# Fitting a minibinder to a MobA-like NTP transferase domain

The binder covers a largely hydrophobic surface made of a beta strand, the helices beside it and several loops. This surface belongs to a MobA-like NTP transferase domain-containing protein from a marine sediment metagenome. The binder, 65 residues long, meets it with one helix, two strands and their connecting loops.

Target sequence: MAFILDDYDIILNQNVHSPILGLYSTFKELKKLSYQKVFVFSCDNPLFSYEVIDYMIKECGQYDCYMPKWNNGFREPLFAIYPVEKAYKTSLRNLKQKQYKLTKIIGEDWTVKYVSIEQNIKNFDPNLLSFKNINKPGDIKTLEFVSDKNL

Starting binder: DEEFEELVELAKERAEELAEYLRSRRNDDDERPPEAFPAEVEVRDEDGVVRSAFFAIVLPKNGSQ

Here is the predicted structure of the unmutated complex.
């Protein structure tokens, strides 16, 4: 199912392109369908590891949000598990306030679990391809060729 | 543009494969098995339409740890 965002009142006053619009639209539609939790990823990360995602889903447990974190403190809000209804509410609030920072979707009353990319995820994805941004289909072919040679 | 659409279609195929993979690793009696939802977003503003795409894998209740 493809979601088309046409929430006119919110969009007209944003005058900015931000991933929060995509996340908001996703949470809004999934809330209508009564889903409780969702793993989200961007089309820019098509080389994700199935094993990493399976691991994250199993480790999320009862936490509201489960998110990868780098040693330097950066987080991966576009490769994470979100509580649909809570994230819908905070993403909507943030859009109305023109707050576009994705990590600000995380509410202060959420239970959040972070997983280390370097210490945990790399065991399943040694080349960390899950976090490689791809802007062109040609970049995928080049990267796959290099990965095969590094076996 | 055409490159964006090709990338979105590739990512959509991978998301459907991911959902199948996750279902194969879960119990058959899960109430709501993992499903992939391609979410294409068109943002309309005074300058035109901009497209971005996200994908969601919905989680079953029994898939939690």
């Amino acid at each position: 199912m493809a979601f088309i965002l046409d929430d006119y009142d919110i969009i007209l006053n944003q005058n900015v392109h931000s991933p929060i619009l995509g996340l908001y639209s996703t949470f809004k539609e999934l809330k209508k369908l009564s889903y409780q939790k969702v793993f989200v990823f961007s089309c820019d990360n098509p080389l994700f590891s199935y094993e990493v995602i399976d691991y994250m889903i199993k480790e999320c447990g009862q936490y509201d949000c489960y998110m990868p974190k780098w040693n330097n403190g950066f987080r991966e809000p576009l490769f994470a598990i979100y509580p649909v209804e809570k994230a819908y509410k905070t993403s909507l609030r943030n859009l109305k306030q023109k707050q576009y920072k994705l990590t600000k979707i995380i509410g202060e009353d959420w239970t959040v679990k972070y997983v280390s990319i370097e210490q945990n995820i790399k065991n399943f994805d040694p080349n960390l391809l899950s976090f490689k941004n791809i802007n062109k289909p040609g970049d995928i072919k080049t990267l796959e060729f290099v990965s095969d040679k590094n076996l | 543009d055409e490159e964006f659409e090709e990338l979105v279609e590739l990512a959509k195929e991978r998301a459907e494969e991911l959902a199948e993979y996750l279902r194969s690793r879960r119990n058959d009696d899960d109430e709501r098995p993992p499903e992939a939802f391609p979410a294409e977003v068109e943002v309309r503003d005074e300058d035109g339409v901009v497209r971005s795409a996200f994908f969601a894998i919905v989680l079953p209740k029994n898939g939690s740890q």

Every structure here, and every gain, loss or tie, is a computational estimate rather than a measurement. Each candidate makes substitutions in the working design, the best binder so far, and is compared with it.

## The first strand and the helix face

The first candidate combines R32F and E40V. Binder R32 hydrogen-bonds to the backbone of target L33 and S34 and rests on target Y35, while E40 pairs backbones with target F3. Carrying both, the binder is predicted to attach about as firmly, so the working design stands. F32 finds no lasting partner, and V40 pairs with target M1 instead. Neither original side chain seems essential.

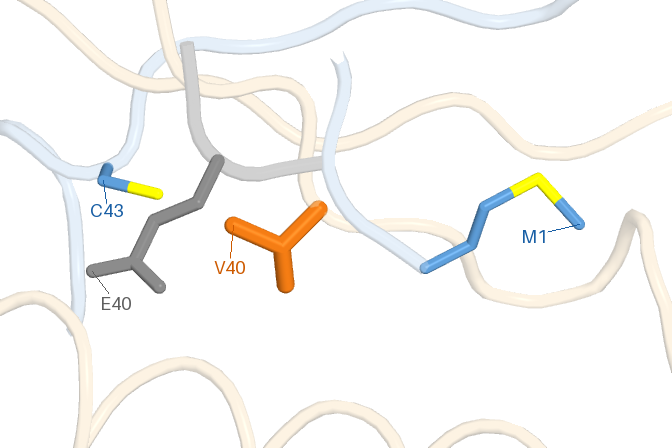
E40V near target M1 and C43, with the old binder overlaid on the new pose; old side chains are gray, new ones orange and target residues blue. These views use one predicted model apiece and draw its polar contacts as dashes; some don't hold up in repeat predictions, and the text doesn't count them.

R14K with E40P alters that strand position again, along with an arginine that hydrogen-bonds to target Y50 and the backbone of P46 and F48. We would expect binding on par with the working design, which is retained. K14 lies against target P46 and F48 without those bonds, and P40, lacking an amide hydrogen, only grazes F3. The lysine's long carbon chain may preserve enough packing.

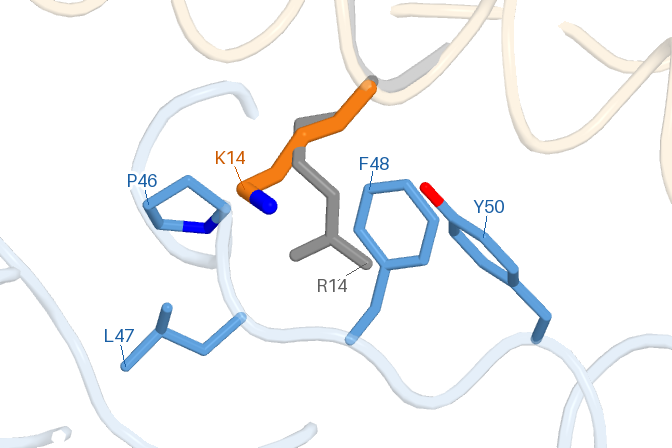
R14K beside target P46, L47, F48 and Y50.

E17F and Y21F change two helix residues that contact target Y50, with E17 hydrogen-bonding to it and Y21 also reaching target D54. Against the working design, this variant is predicted to bind about the same and is set aside. F17 brushes Y50, while F21 sits against target Y50 and E51. The polar groups removed appear dispensable.

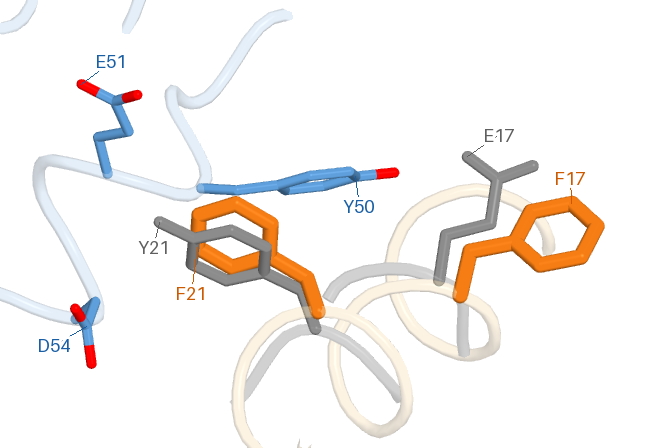
E17F and Y21F near target Y50, E51 and D54.

L22R and E40D replace a leucine lying against target D54 and I57 and the glutamate paired with target F3. With these, the modelled binder attaches less firmly, and the pair is dropped. D40 keeps its backbone bond. R22 forms a salt bridge with target D54, but binder R26 loses its own, and Y21 loses contact there. The new arginine may merely compete for an acid that already has partners.

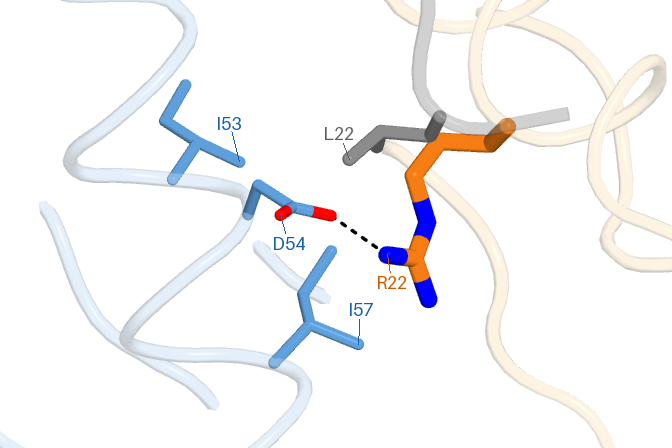
L22R among target I53, D54 and I57.

## The strands and the helix's inner side

V43Y and V58T replace valines that touch target L21 and target L30 and Y35, respectively. Here we would expect stronger binding, and the candidate becomes the working design. Y43 spreads across target H17, S18 and P19, while T58 keeps the valine's partners. The ring's wider reach is a plausible cause, although neither substitution is tested alone.

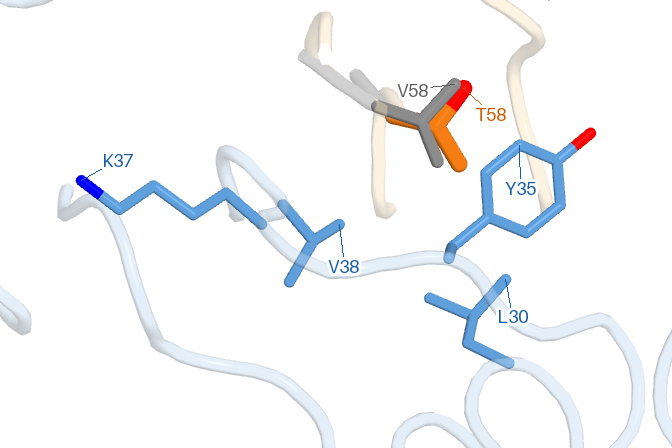
V58T beside target L30, Y35, K37 and V38.

R14M and A15F change the arginine bonded to the backbone of target P46 and F48 and an alanine facing target F41. The predicted binding is far weaker than the working design's, so both are discarded. M14 retains only target P46. F15 contacts target F41 and F48, while binder L55's predecessor, F55, loses its hold on F41. Since lysine manages without the arginine's bonds, crowding by F15 is a reasonable suspect, though the lost charge could also matter.

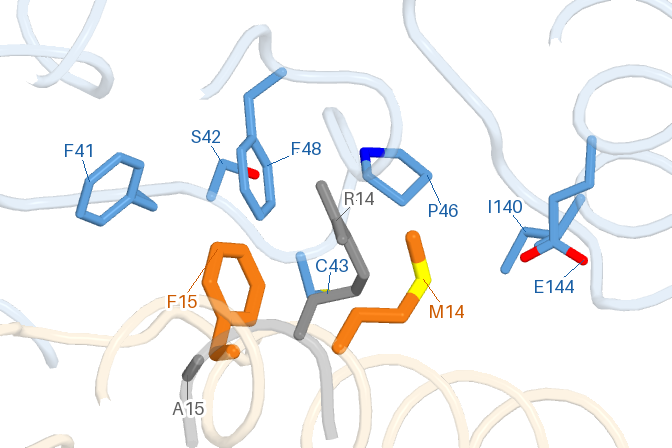
R14M and A15F around target F41, C43, P46 and F48.

E42V and S64G alter residues with no persistent target partners. Carrying them, the binder is expected to attach less firmly, and neither is kept. V42 skims target L5 and L21, and G64 skims target I57. These faint contacts do not explain the loss.

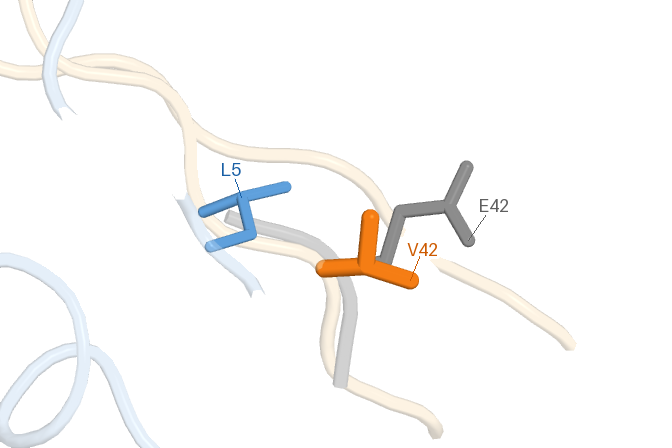
E42V near target L5.

E17M and I57R replace a glutamate now only brushing target Y50 and an isoleucine that pairs backbones with target F39 and leans on F41. We would expect far weaker binding, and the working design stays. The complex cannot be modelled with confidence, so no new contacts can be assigned. Position 17 has already accepted a hydrophobic residue, which suggests that the trouble is a charge placed among the target's aromatic rings.

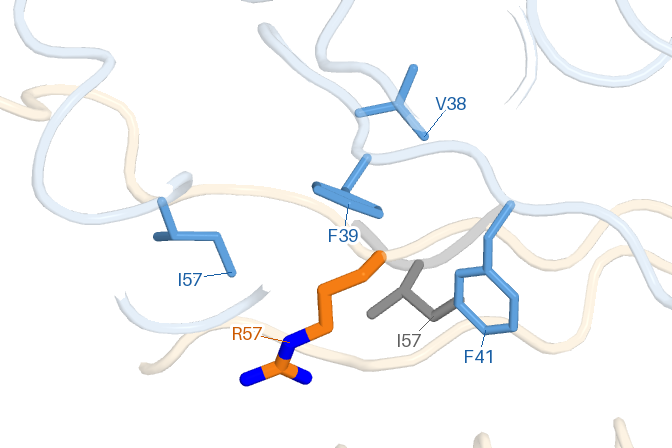
I57R with target V38, F39, F41 and I57.

A11K and R32E change an alanine against target C43 and the loop arginine at target L33 and Y35. Compared with the working design, the variant is predicted to bind far more weakly and is rejected. K11 gains a hydrogen bond to the backbone of target C43 and a salt bridge with D44, whereas E32 disengages. Binder V8 and L18 also lose contacts. The long lysine may disturb the helix's seating, though the charge reversal at 32 could contribute.

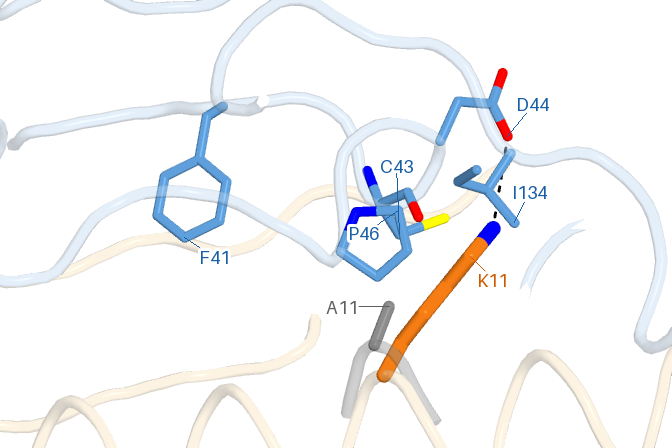
A11K among target F41, C43, D44, P46 and I134.

E35R and F37Y replace a glutamate hydrogen-bonded to target Y35 and a ring nestled among target F3, L30, L33 and Y35. The modelled binder attaches with about equal firmness, leaving the working design unchanged. R35 hardly reaches target Y35, but Y37 keeps the ring's contacts and hydrogen-bonds to that tyrosine. One bond may simply stand in for the other.

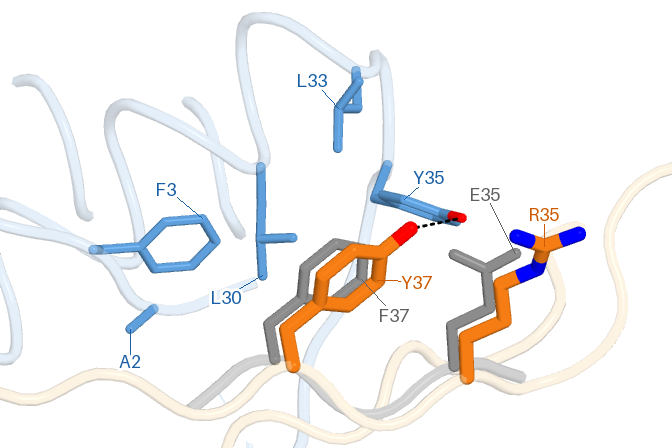
E35R and F37Y near target F3, L30, L33 and Y35.

K12H and A39G change a lysine without a regular partner and an alanine that lightly meets target F3 and T26. We would expect binding level with the working design, and the pair is not adopted. H12 stays clear of the target, and G39 grazes target F3 and L5. Little contact is at stake at either site.

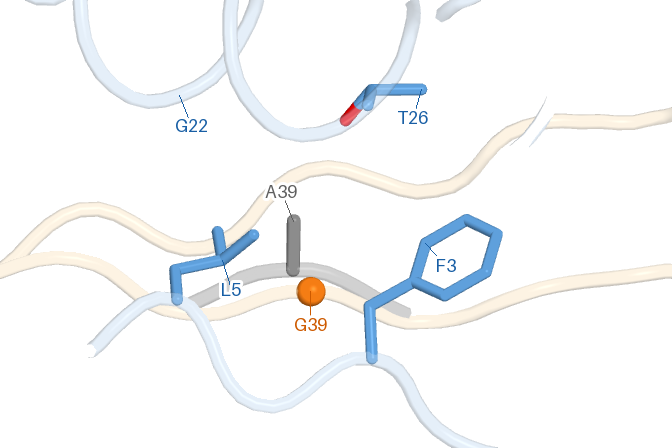
A39G near target F3, L5, G22 and T26.

## The helix's first turns and the loop

L7P and R32A replace a leucine resting on target I134 and N135 and the arginine at target L33 and Y35. This variant is predicted to bind far more weakly than the working design and is discarded. P7 keeps the leucine's partners and adds target K136 and I140, while A32 loses touch. Proline cannot donate a helical hydrogen bond, so distortion of the helix is a likely, though unisolated, cause.

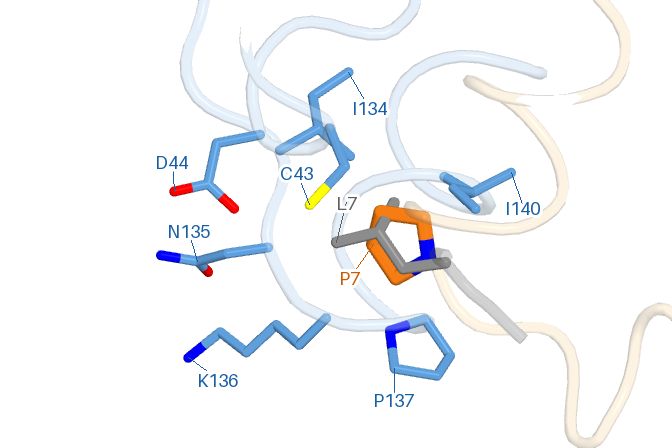
L7P beside target I134, N135, K136, P137 and I140.

E6L and T58D alter a glutamate against target P137 and a threonine against target L30 and Y35. With both, the binder is expected to attach less firmly, so neither carries forward. L6 still meets P137, but D58 retains only Y35. A carboxylate probably suits the neighbourhood of L30 less well than valine or threonine, each of which offers a methyl group.

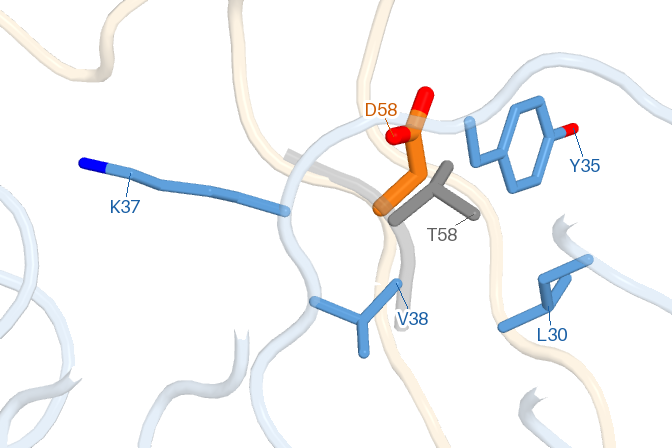
T58D beside target L30, Y35, K37 and V38.

E6K and R32Y revisit the glutamate at target P137 and the arginine at target L33 and Y35. We would expect binding on par with the working design, which remains in place. K6 keeps P137, and Y32 lies against Y35 without the bond to L33. Contact with the target proline seems indifferent to the sign of the charge.

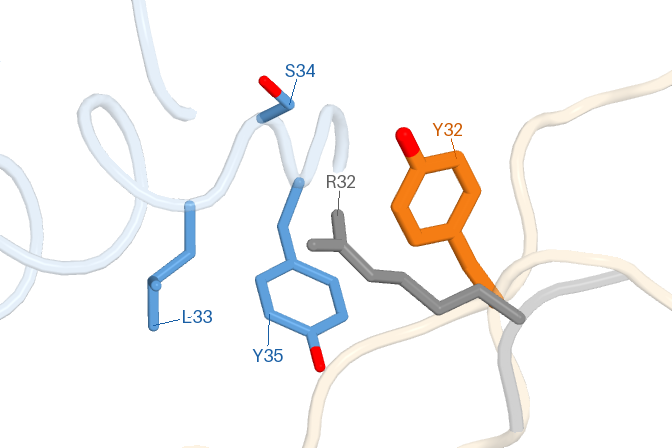
R32Y near target L33, S34 and Y35.

## The paired strands and their margins

R32H and F54W change that same arginine and a phenylalanine seated against target G22 and S42. Relative to the working design, predicted binding is weaker, and the candidate is dropped. H32 only brushes target Y35. W54 adds target P19, but binder Y43 loses target S18 and binder F37 loses target F3. The larger ring may nudge the strands out of position, although the histidine's share is unknown.

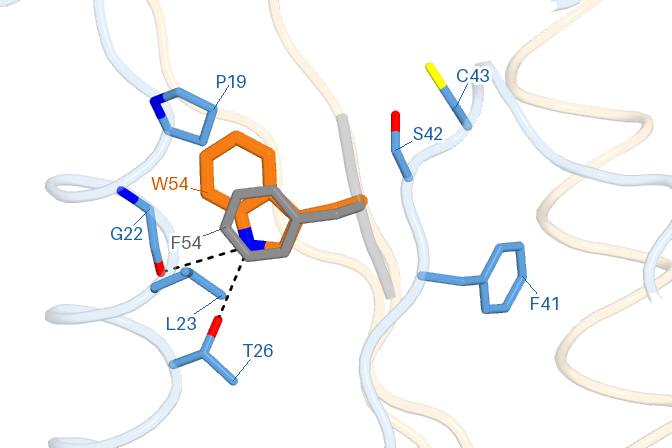
F54W among target P19, G22, L23, T26 and S42.

E3Q and I57V replace a glutamate against target K136 and P137 and the isoleucine at target F39 and F41. The binder is predicted to attach just about as firmly, so the working design is kept. Q3 retains K136, and V57 keeps the backbone bond to F39 while losing F41. A smaller beta-branched residue appears sufficient to maintain the strand pairing.

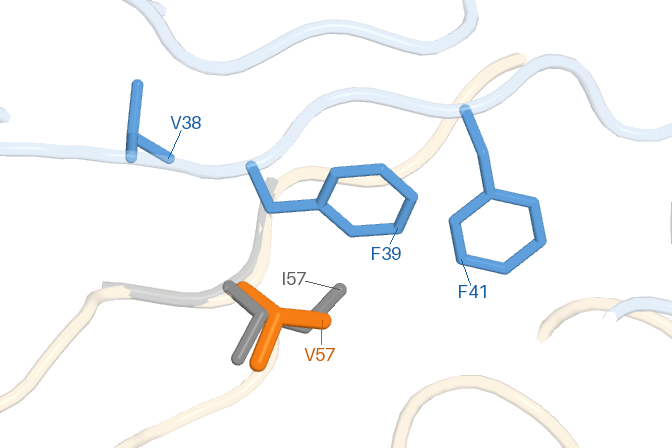
I57V beside target V38, F39 and F41.

P38M and F55L replace a proline touching target M1 and a phenylalanine that pairs backbones with target F41 and contacts F41 and C43. We would expect stronger binding, and this candidate becomes the working design. M38 forms a backbone hydrogen bond with target F3, while L55 preserves the ring's partners with less bulk. Removing proline frees an amide hydrogen for pairing, but an easier fit at 55 could equally account for the gain.

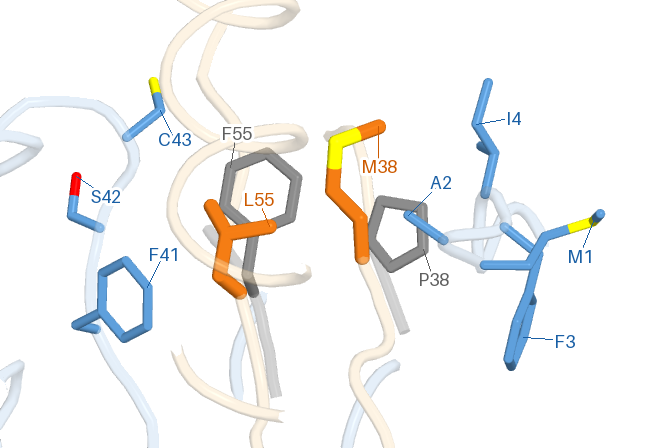
P38M and F55L near target M1, F3, F41 and C43.

E16K and D45V change a glutamate touching target M1 and an aspartate skimming target H17. The variant's predicted binding is weaker than the working design's, and it is set aside. K16 leaves M1, while V45 settles against H17. Binder V41 loses target G22, and L55 loses target C43. These small shifts may outweigh the added contact, but they identify no single cause.

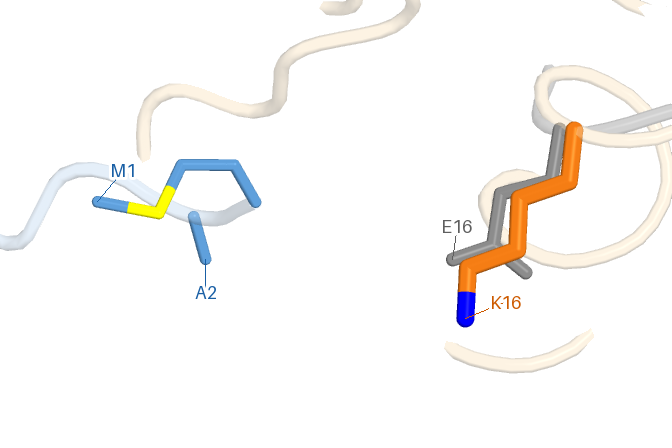
E16K near target M1 and A2.

R25K and L59I alter an arginine salt-bridged to target D54, close to the like charge of K58, and a leucine that pairs backbones with target K37 and contacts V38, F39, I57 and I81. Carrying both, the binder is expected to attach with similar firmness, and neither is adopted. I59 keeps all the leucine's partners. K25 gives up both the salt bridge and the unfavorable approach to K58, changes that may offset each other.

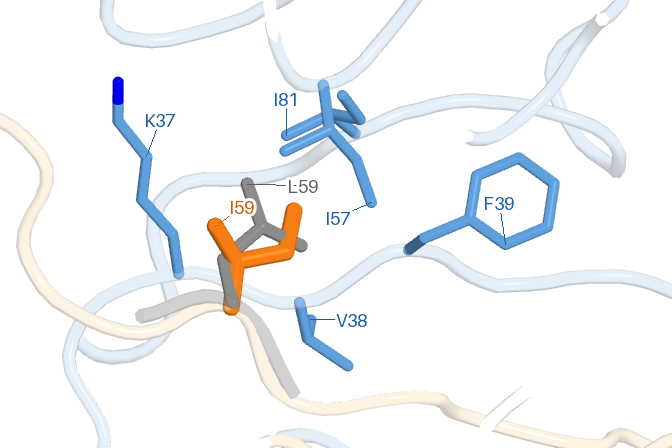
L59I among target K37, V38, F39, I57 and I81.

## What the surface asks of a binder

The best design carries P38M, V43Y, F55L and V58T. It is predicted to bind far better than the start, with a confidently modelled interface.

Final binder: DEEFEELVELAKERAEELAEYLRSRRNDDDERPPEAFMAEVEYRDEDGVVRSAFLAITLPKNGSQ

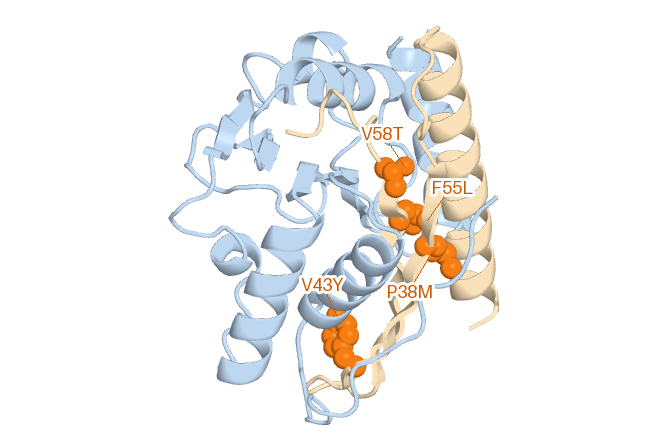
The final complex, with the target pale blue, the binder pale orange and side chains that differ from the start as orange spheres.

The predictions favor a binder that extends the target's sheet, with binder positions 53, 55, 57 and 59 pairing with target C43, F41, F39 and K37. Moderate hydrophobic side chains suit this strand: leucine at 55, isoleucine or valine at 57, and leucine or isoleucine at 59. Binder 58 accepts valine or threonine. The favored design also has aromatic rings at 37, 43 and 54, and a residue at 38 able to bond to the backbone of target F3.

Along the binder's helix, the predictions favor small residues at 11 and 15, arginine or lysine at 14, and leucines at 7, 18 and 22, with R25 and R26 serving target D54. Because substitutions come in pairs, the warnings are inferences. Avoid proline at 7, extra bulk at 11, 15 or 54, and charge at 22, 57 or 58. A new salt bridge is no assurance of better predicted binding when the packing around it suffers.